# Designing a minibinder for a Vagococcus isochorismatase-like protein

The target is an isochorismatase-like domain-containing protein from Vagococcus.

Target sequence: MLQDALIVIDLQRGVHTLEAPLYGLNKVIKGVNDRIDLYREANKAIIFVQHFNETNLVKGSKPWELFSVLKNEPTDSYIDKDTANSFYNTTLLDVLKEKEINSIEFCGAQTEYCVDTAVRFAQGSGYSCYVTPGLHTTSDSELLAAEQIIAHHDNIWRNWFLNN

Starting binder: QEEEEEEEAISELFEDLIELVVYKEMKKQGSSGSGASPSSPSKFSPSSIRHLMPYLSPEDLEKIMKIRARELEQ

Modelled complex:
Amino acid sequence: MLQDALIVIDLQRGVHTLEAPLYGLNKVIKGVNDRIDLYREANKAIIFVQHFNETNLVKGSKPWELFSVLKNEPTDSYIDKDTANSFYNTTLLDVLKEKEINSIEFCGAQTEYCVDTAVRFAQGSGYSCYVTPGLHTTSDSELLAAEQIIAHHDNIWRNWFLNN
Amino acid sequence: QEEEEEEEAISELFEDLIELVVYKEMKKQGSSGSGASPSSPSKFSPSSIRHLMPYLSPEDLEKIMKIRARELEQ
Repeated sequence: MLQDALIVIDLQRGVHTLEAPLYGLNKVIKGVNDRIDLYREANKAIIFVQHFNETNLVKGSKPWELFSVLKNEPTDSYIDKDTANSFYNTTLLDVLKEKEINSIEFCGAQTEYCVDTAVRFAQGSGYSCYVTPGLHTTSDSELLAAEQIIAHHDNIWRNWFLNN
Repeated sequence: QEEEEEEEAISELFEDLIELVVYKEMKKQGSSGSGASPSSPSKFSPSSIRHLMPYLSPEDLEKIMKIRARELEQ
């Protein structure tokens, strides 16, 4: 099932590191690329969000770039952010309104930070929200394995935030 | 067959990871191959990472290979 837009959050080279590798990244990227193909074939909106800061994700640097295998195109929409909230102080809401988007599929990284924030804020802003299982990921934390974080958020979102 | 498909799909992500590790190492040392050279493409070709391999410490290479092994198992 396709929504009005696919929003791909922070799938950038500098998010996958030796110190904090993303869990199952190969399978996540493959699934995201399959969704991108479907949205592109249907002429539906595809939006990439890229995080930047002044340290490890400097805008324009190699770490800031999207993963090389990701199937983004110059004609897709691009949003730069410097907080966990993709809507805060960005053009995302303007792009969604301009394109008359009412339903959104989210994917990307990290599950408990930028993806979770986007899902909750979009739902609270009146959008229908969707997440395909297996298309978001994170790294192990001090207390929880990445797999536990991912499954926990899938459960919360499905029960309280996502449109079934 | 399934293992070969996973290795091919993973190879591009490992090239990105190797490039990132070398990039960080070069920034620490203050060396800059990019400052005086012609513009580099935003993506590396399969043959371009060979010039980066000498800059990987044995410790970093071991970590990279462990991440790859985890990816292939998952």

All structures and binding outcomes here are predictions from a computer model of the interface, not measurements.

## The two contact helices

Problem: Binder I64, in helix 3, rests on target L18, while binder Q74 touches target Y23 and hydrogen-bonds to G24 and K27. What follows from I to Q at position 64 and Q to N at position 74?

Solution: Predicted affinity is far lower, and the model cannot place the variant reliably. Lost hydrophobic contact or asparagine's shorter reach could be responsible.

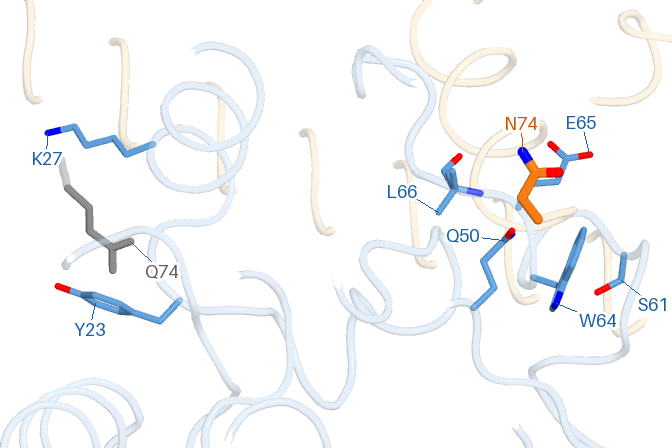
Q to N at position 74 on the earlier pose, near target Y23 and K27, with the old side chain gray, the new one orange and target residues blue. Only one of the repeated predictions is pictured each time, with dashes for its possible hydrogen bonds; the text follows the consensus of the predictions, so the two can differ.

Problem: Binder D16 forms a salt bridge with target R13 and hydrogen bonds with S68. Binder F44 grazes target K62, and binder D60 touches target L18. What about D to L at position 16, F to L at position 44 and D to R at position 60?

Solution: Computed binding goes down sharply, leaving no dependable pose. Leucine cannot make aspartate's polar bonds, though any of these edits could contribute.

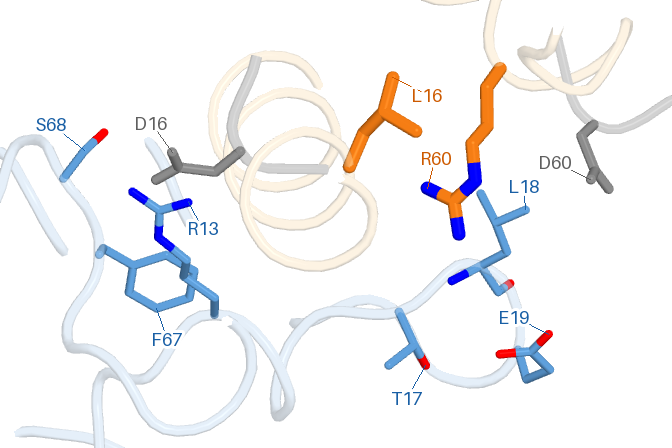
D to L at position 16 and D to R at position 60 on the earlier pose, near target R13, L18 and S68.

Problem: Binder E6 only brushes target N26 and K27. How does E to L at position 6 fare?

Solution: The edit is expected to hurt. Placement becomes uncertain, which such faint contacts do not explain.

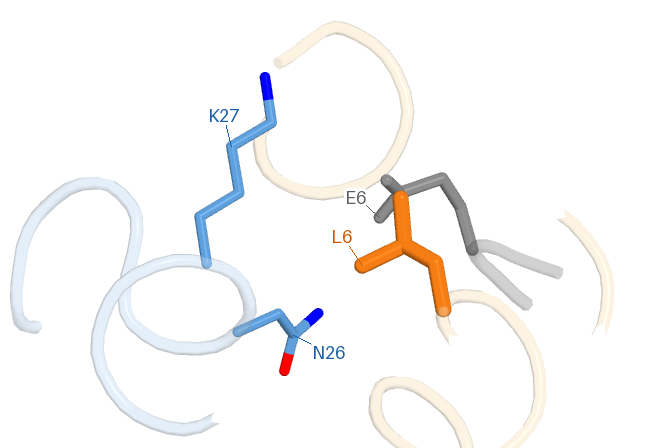
E to L at position 6, beside target N26 and K27.

## Along helix 1

Problem: Binder L13 nestles among target L25, N26, I29, F67 and V69. Binder D16 holds target R13 and S68, and binder K43 makes no lasting contact. What comes of L to V at position 13, D to S at position 16 and K to H at position 43?

Solution: Predicted affinity is about the same, so the starting binder remains the best design so far. V13 touches target H16 and L25, S16 meets target F67, and H43 stays unengaged. Binder E12 gains a hydrogen bond to target S68, perhaps offsetting the lost aspartate.

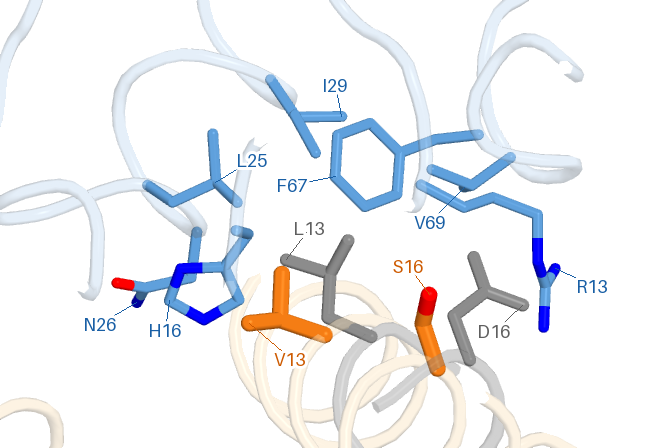
L to V at position 13 and D to S at position 16, with target R13, H16, L25 and F67.

Problem: Binder L17 lies against target H16, T17 and L18, binder S42 has no regular partner, and binder Q74 meets target Y23, G24 and K27. What happens with L to N at position 17, S to Y at position 42 and Q to L at position 74?

Solution: This variant is expected to be a much weaker binder and has no trustworthy pose. Losing L17's hydrophobic packing or Q74's side-chain hydrogen bond may explain it.

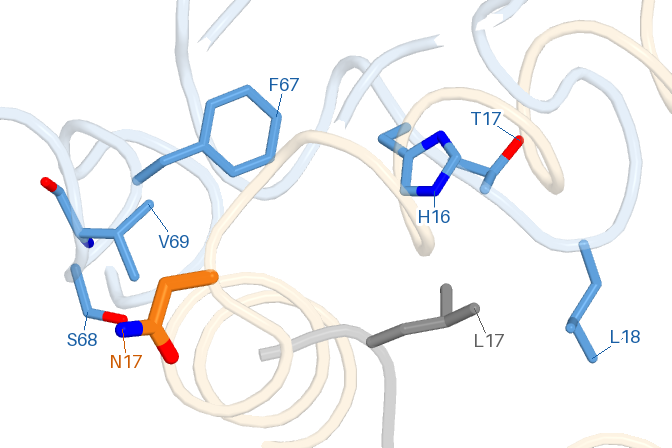
L to N at position 17 on the earlier pose, near target H16, T17 and L18.

Problem: Binder I10 leans on target N26. Does I to N at position 10 matter?

Solution: Computed binding holds steady, and the edit is set aside. Asparagine still touches N26, suggesting this contact need not be hydrophobic.

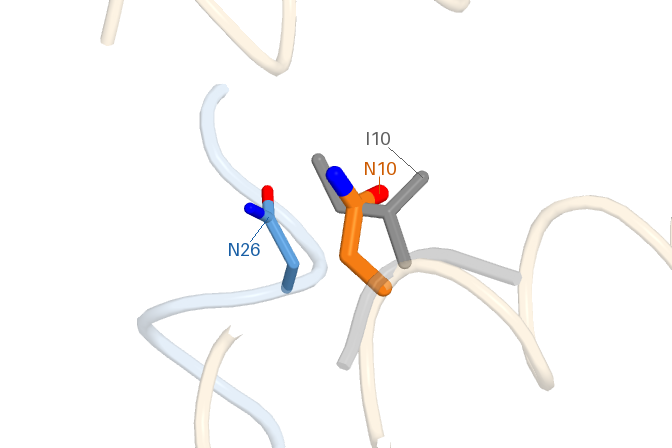
I to N at position 10, beside target N26.

Problem: Binder A9 skims target N26, binder I10 rests on it, and binder E19 pairs with target R13. What about A to Q at position 9, I to V at position 10 and E to D at position 19?

Solution: Predicted affinity hardly moves, and nothing is kept. Q9 hydrogen-bonds to target N26 and reaches I29, K30 and V69. V10 stays on target N26, and D19 forms salt bridges with target R13 and K62. Extra contacts evidently need not bring a net gain.

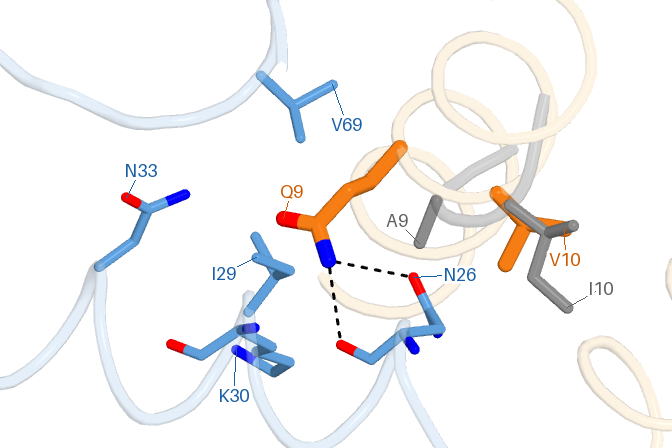
A to Q at position 9 and I to V at position 10, with target N26, I29, K30 and V69.

Problem: Binder D16 bonds to target R13 and S68. What does D to T at position 16 do alone?

Solution: Predicted affinity decreases steeply, and no clear pose emerges. The lost salt bridge probably matters, but serine was tolerated alongside other edits, so threonine's branched shape may also suit this helix poorly.

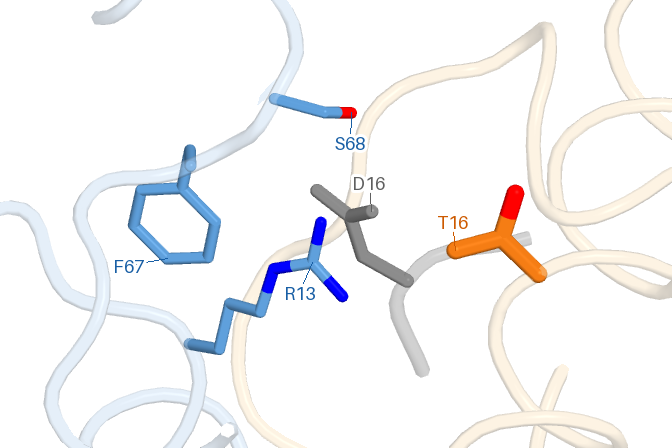
D to T at position 16 on the earlier pose, near target R13, F67 and S68.

Problem: Binder L13 contacts the target patch around L25, I29 and F67. How does L to S at position 13 fare?

Solution: Computed binding goes down, with the binder's placement in doubt. Small, polar serine probably covers this hydrophobic patch poorly.

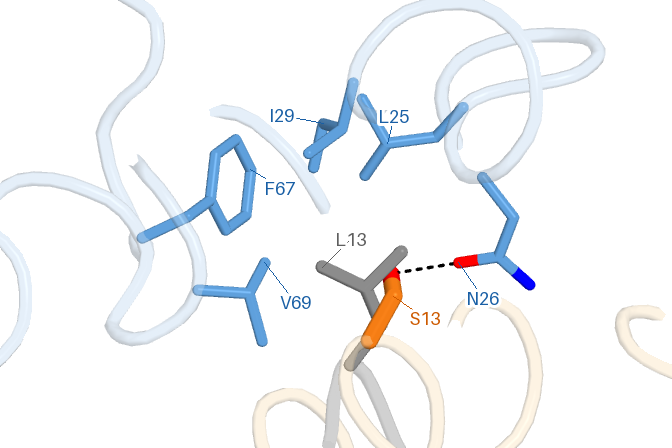
L to S at position 13, among target L25, I29, F67 and V69.

Problem: Binder L13 occupies that same patch, and binder L17 covers target H16, T17 and L18. What follows from L to Y at position 13 and L to S at position 17?

Solution: The pair is expected to hurt badly and yields no reliable pose. Tyrosine may crowd the patch, or serine may give up needed packing.

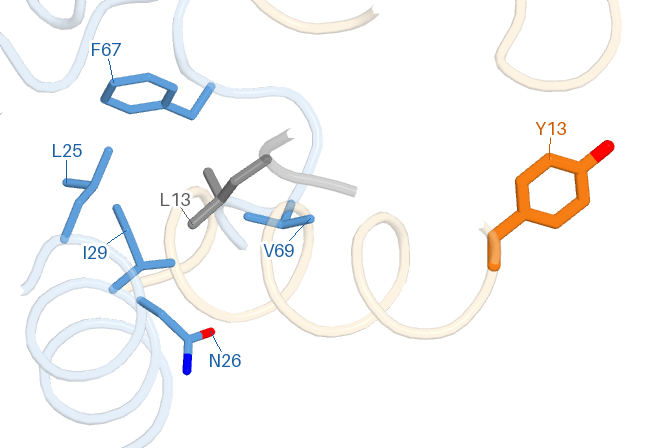
L to Y at position 13 on the earlier pose, among target L25, I29 and F67.

Problem: Binder I10 touches target N26, and binder E19 forms a salt bridge with target R13. What comes of I to N at position 10 and E to V at position 19?

Solution: Predicted affinity increases, making this the best design so far. N10 only grazes target N26, while V19 lies against target R13 and K62, perhaps on their hydrocarbon stems. Binder E5 gains a salt bridge to target K30. Since N10 alone changed little, V19 is the likelier cause.

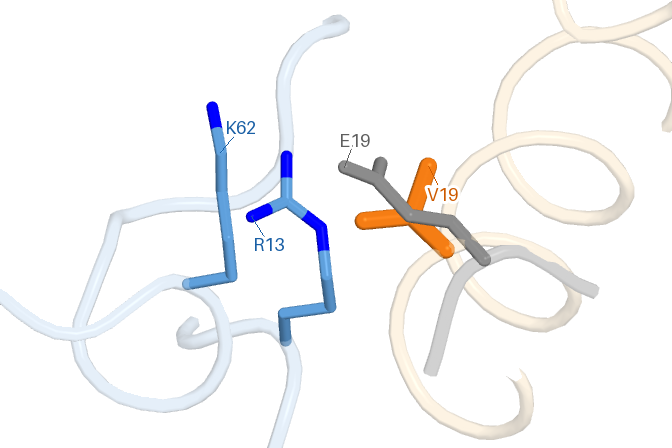
E to V at position 19, with target R13 and K62.

## Around target L18 and L25

Problem: Binder K63 lies against target L18. What does K to E at position 63 do?

Solution: Predicted affinity is much lower, with no settled pose. Lysine's long stem may cover the leucine better, and glutamate might be repelled by neighboring target E19.

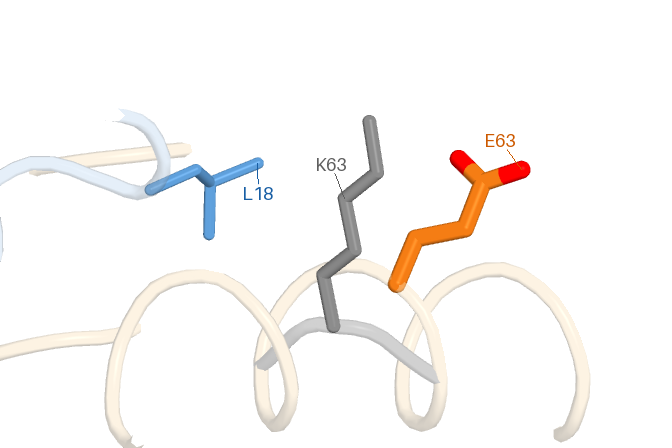
K to E at position 63 on the earlier pose, beside target L18.

Problem: Binder L13 now touches target L25, N26, I29 and F67. How does L to V at position 13 fare alone?

Solution: The edit is expected to help and is carried forward. V13 reaches only target L25 and N26, but binder L17 regains target H16, and binder D16 packs against target S68. A smaller side chain that is still hydrophobic may let the helix seat better.

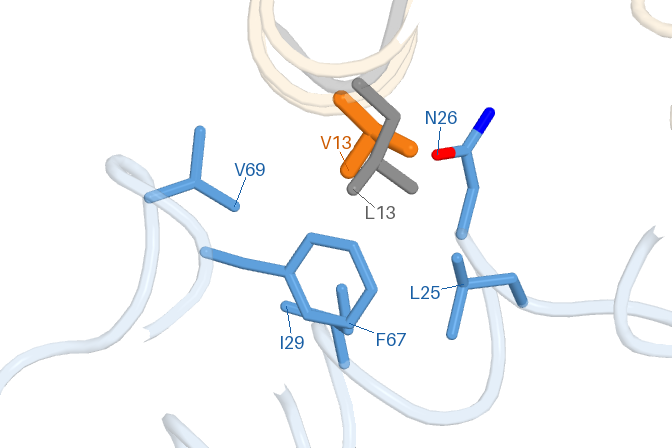
L to V at position 13, with target L25, N26, I29 and F67.

Problem: Binder P38 brushes target K62, while binder E71 touches target G24 and hydrogen-bonds to the backbone of L25 and N26. What about P to L at position 38 and E to Q at position 71?

Solution: Computed binding goes up, and both edits stay. L38 remains marginal, while Q71 adds a hydrogen bond to the backbone of target L22. Unlike glutamate, glutamine can donate to a carbonyl, a plausible explanation, although neither edit is tested alone.

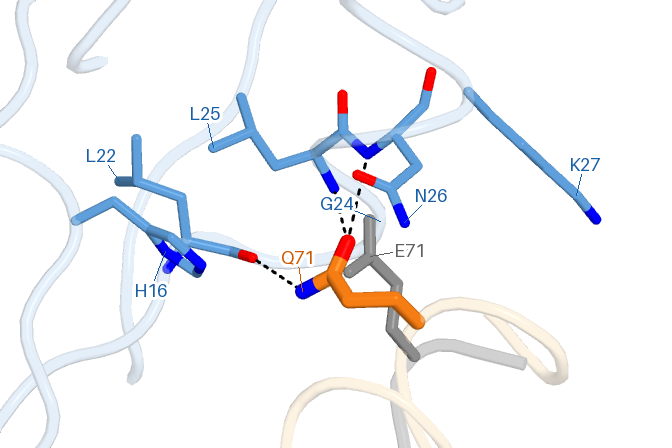
E to Q at position 71, with target L22, G24, L25 and N26.

## The flanks of the interface

Problem: Binder E6 now lacks a stable contact, binder L20 touches target R13, G14, T17 and P63, and binder I64 skims target L18. What happens with E to L at position 6, L to V at position 20 and I to A at position 64?

Solution: The variant is expected to be a stronger binder and becomes the best design so far. L6 lies on target K27 and K30, V20 keeps target R13 and G14, and A64 still grazes target L18. Binder E2 and E5 also engage target K30. L6 alone was predicted to hurt, so either its effect depends on context or the other edits outweigh it.

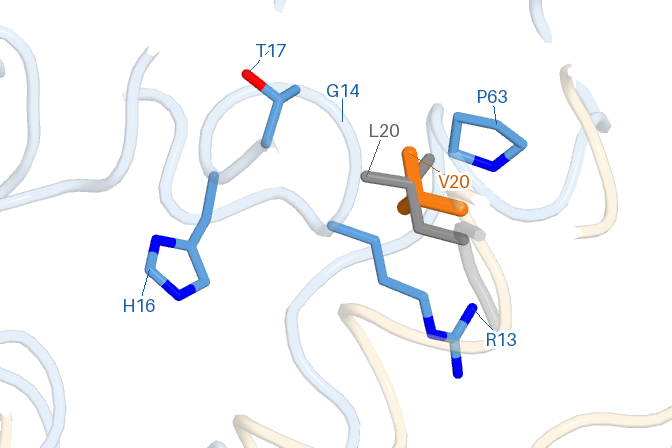
L to V at position 20, with target R13, G14, T17 and P63.

Problem: Binder A9 touches target N26, and binder V21 touches target L18. What follows from A to I at position 9 and V to L at position 21?

Solution: Predicted affinity is essentially unchanged, so neither is kept. I9 extends to target I29, K30 and V69, L21 stays on target L18, and binder L17 loses target H16. Added bulk at position 9 again seems to offer little.

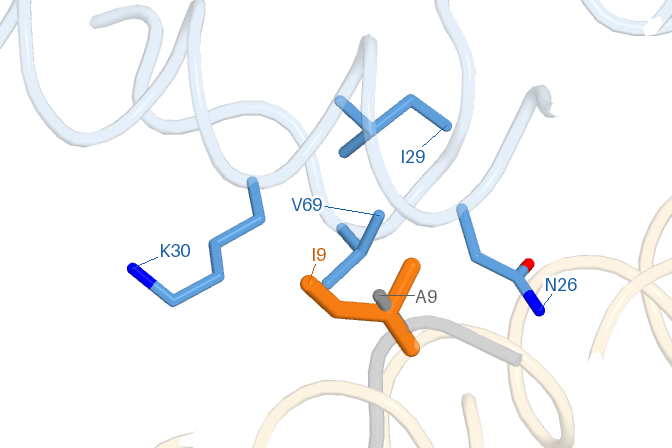
A to I at position 9, with target N26, I29, K30 and V69.

## The whole interface

The best design overall carries L6, N10, V13, V19, V20, L38, A64 and Q71, and its predicted affinity is far higher than the starting binder's.

Final binder: QEEEELEEANSEVFEDLIVVVVYKEMKKQGSSGSGASLSSPSKFSPSSIRHLMPYLSPEDLEKAMKIRARQLEQ

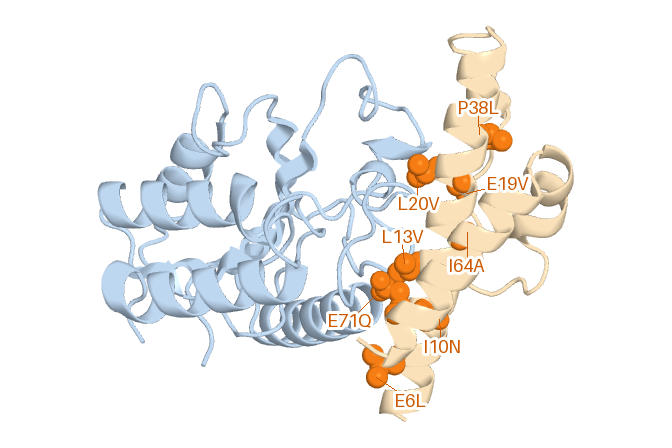
The final complex, with the target pale blue, the binder pale orange and side chains that differ from the start as orange spheres.

The predictions favor a binder whose helix 1 offers a compact hydrophobic residue at position 13 for target L25, aspartate at 16 for target R13 and S68, and probably valine at 19 for target K62. In helix 3, they prefer lysine to glutamate at 63, beside target L18. Evidence from combined edits also supports leucine at 17 against target H16, T17 and L18, and glutamines at 71 and 74 to bond with the target backbone from L22 to N26.

They disfavor serine at binder position 13, threonine at 16 and, less certainly, a bulky residue at 13 or a polar one at 17. Positions 9 and 10 appear tolerant, and added contacts there bring no evident gain in computed binding.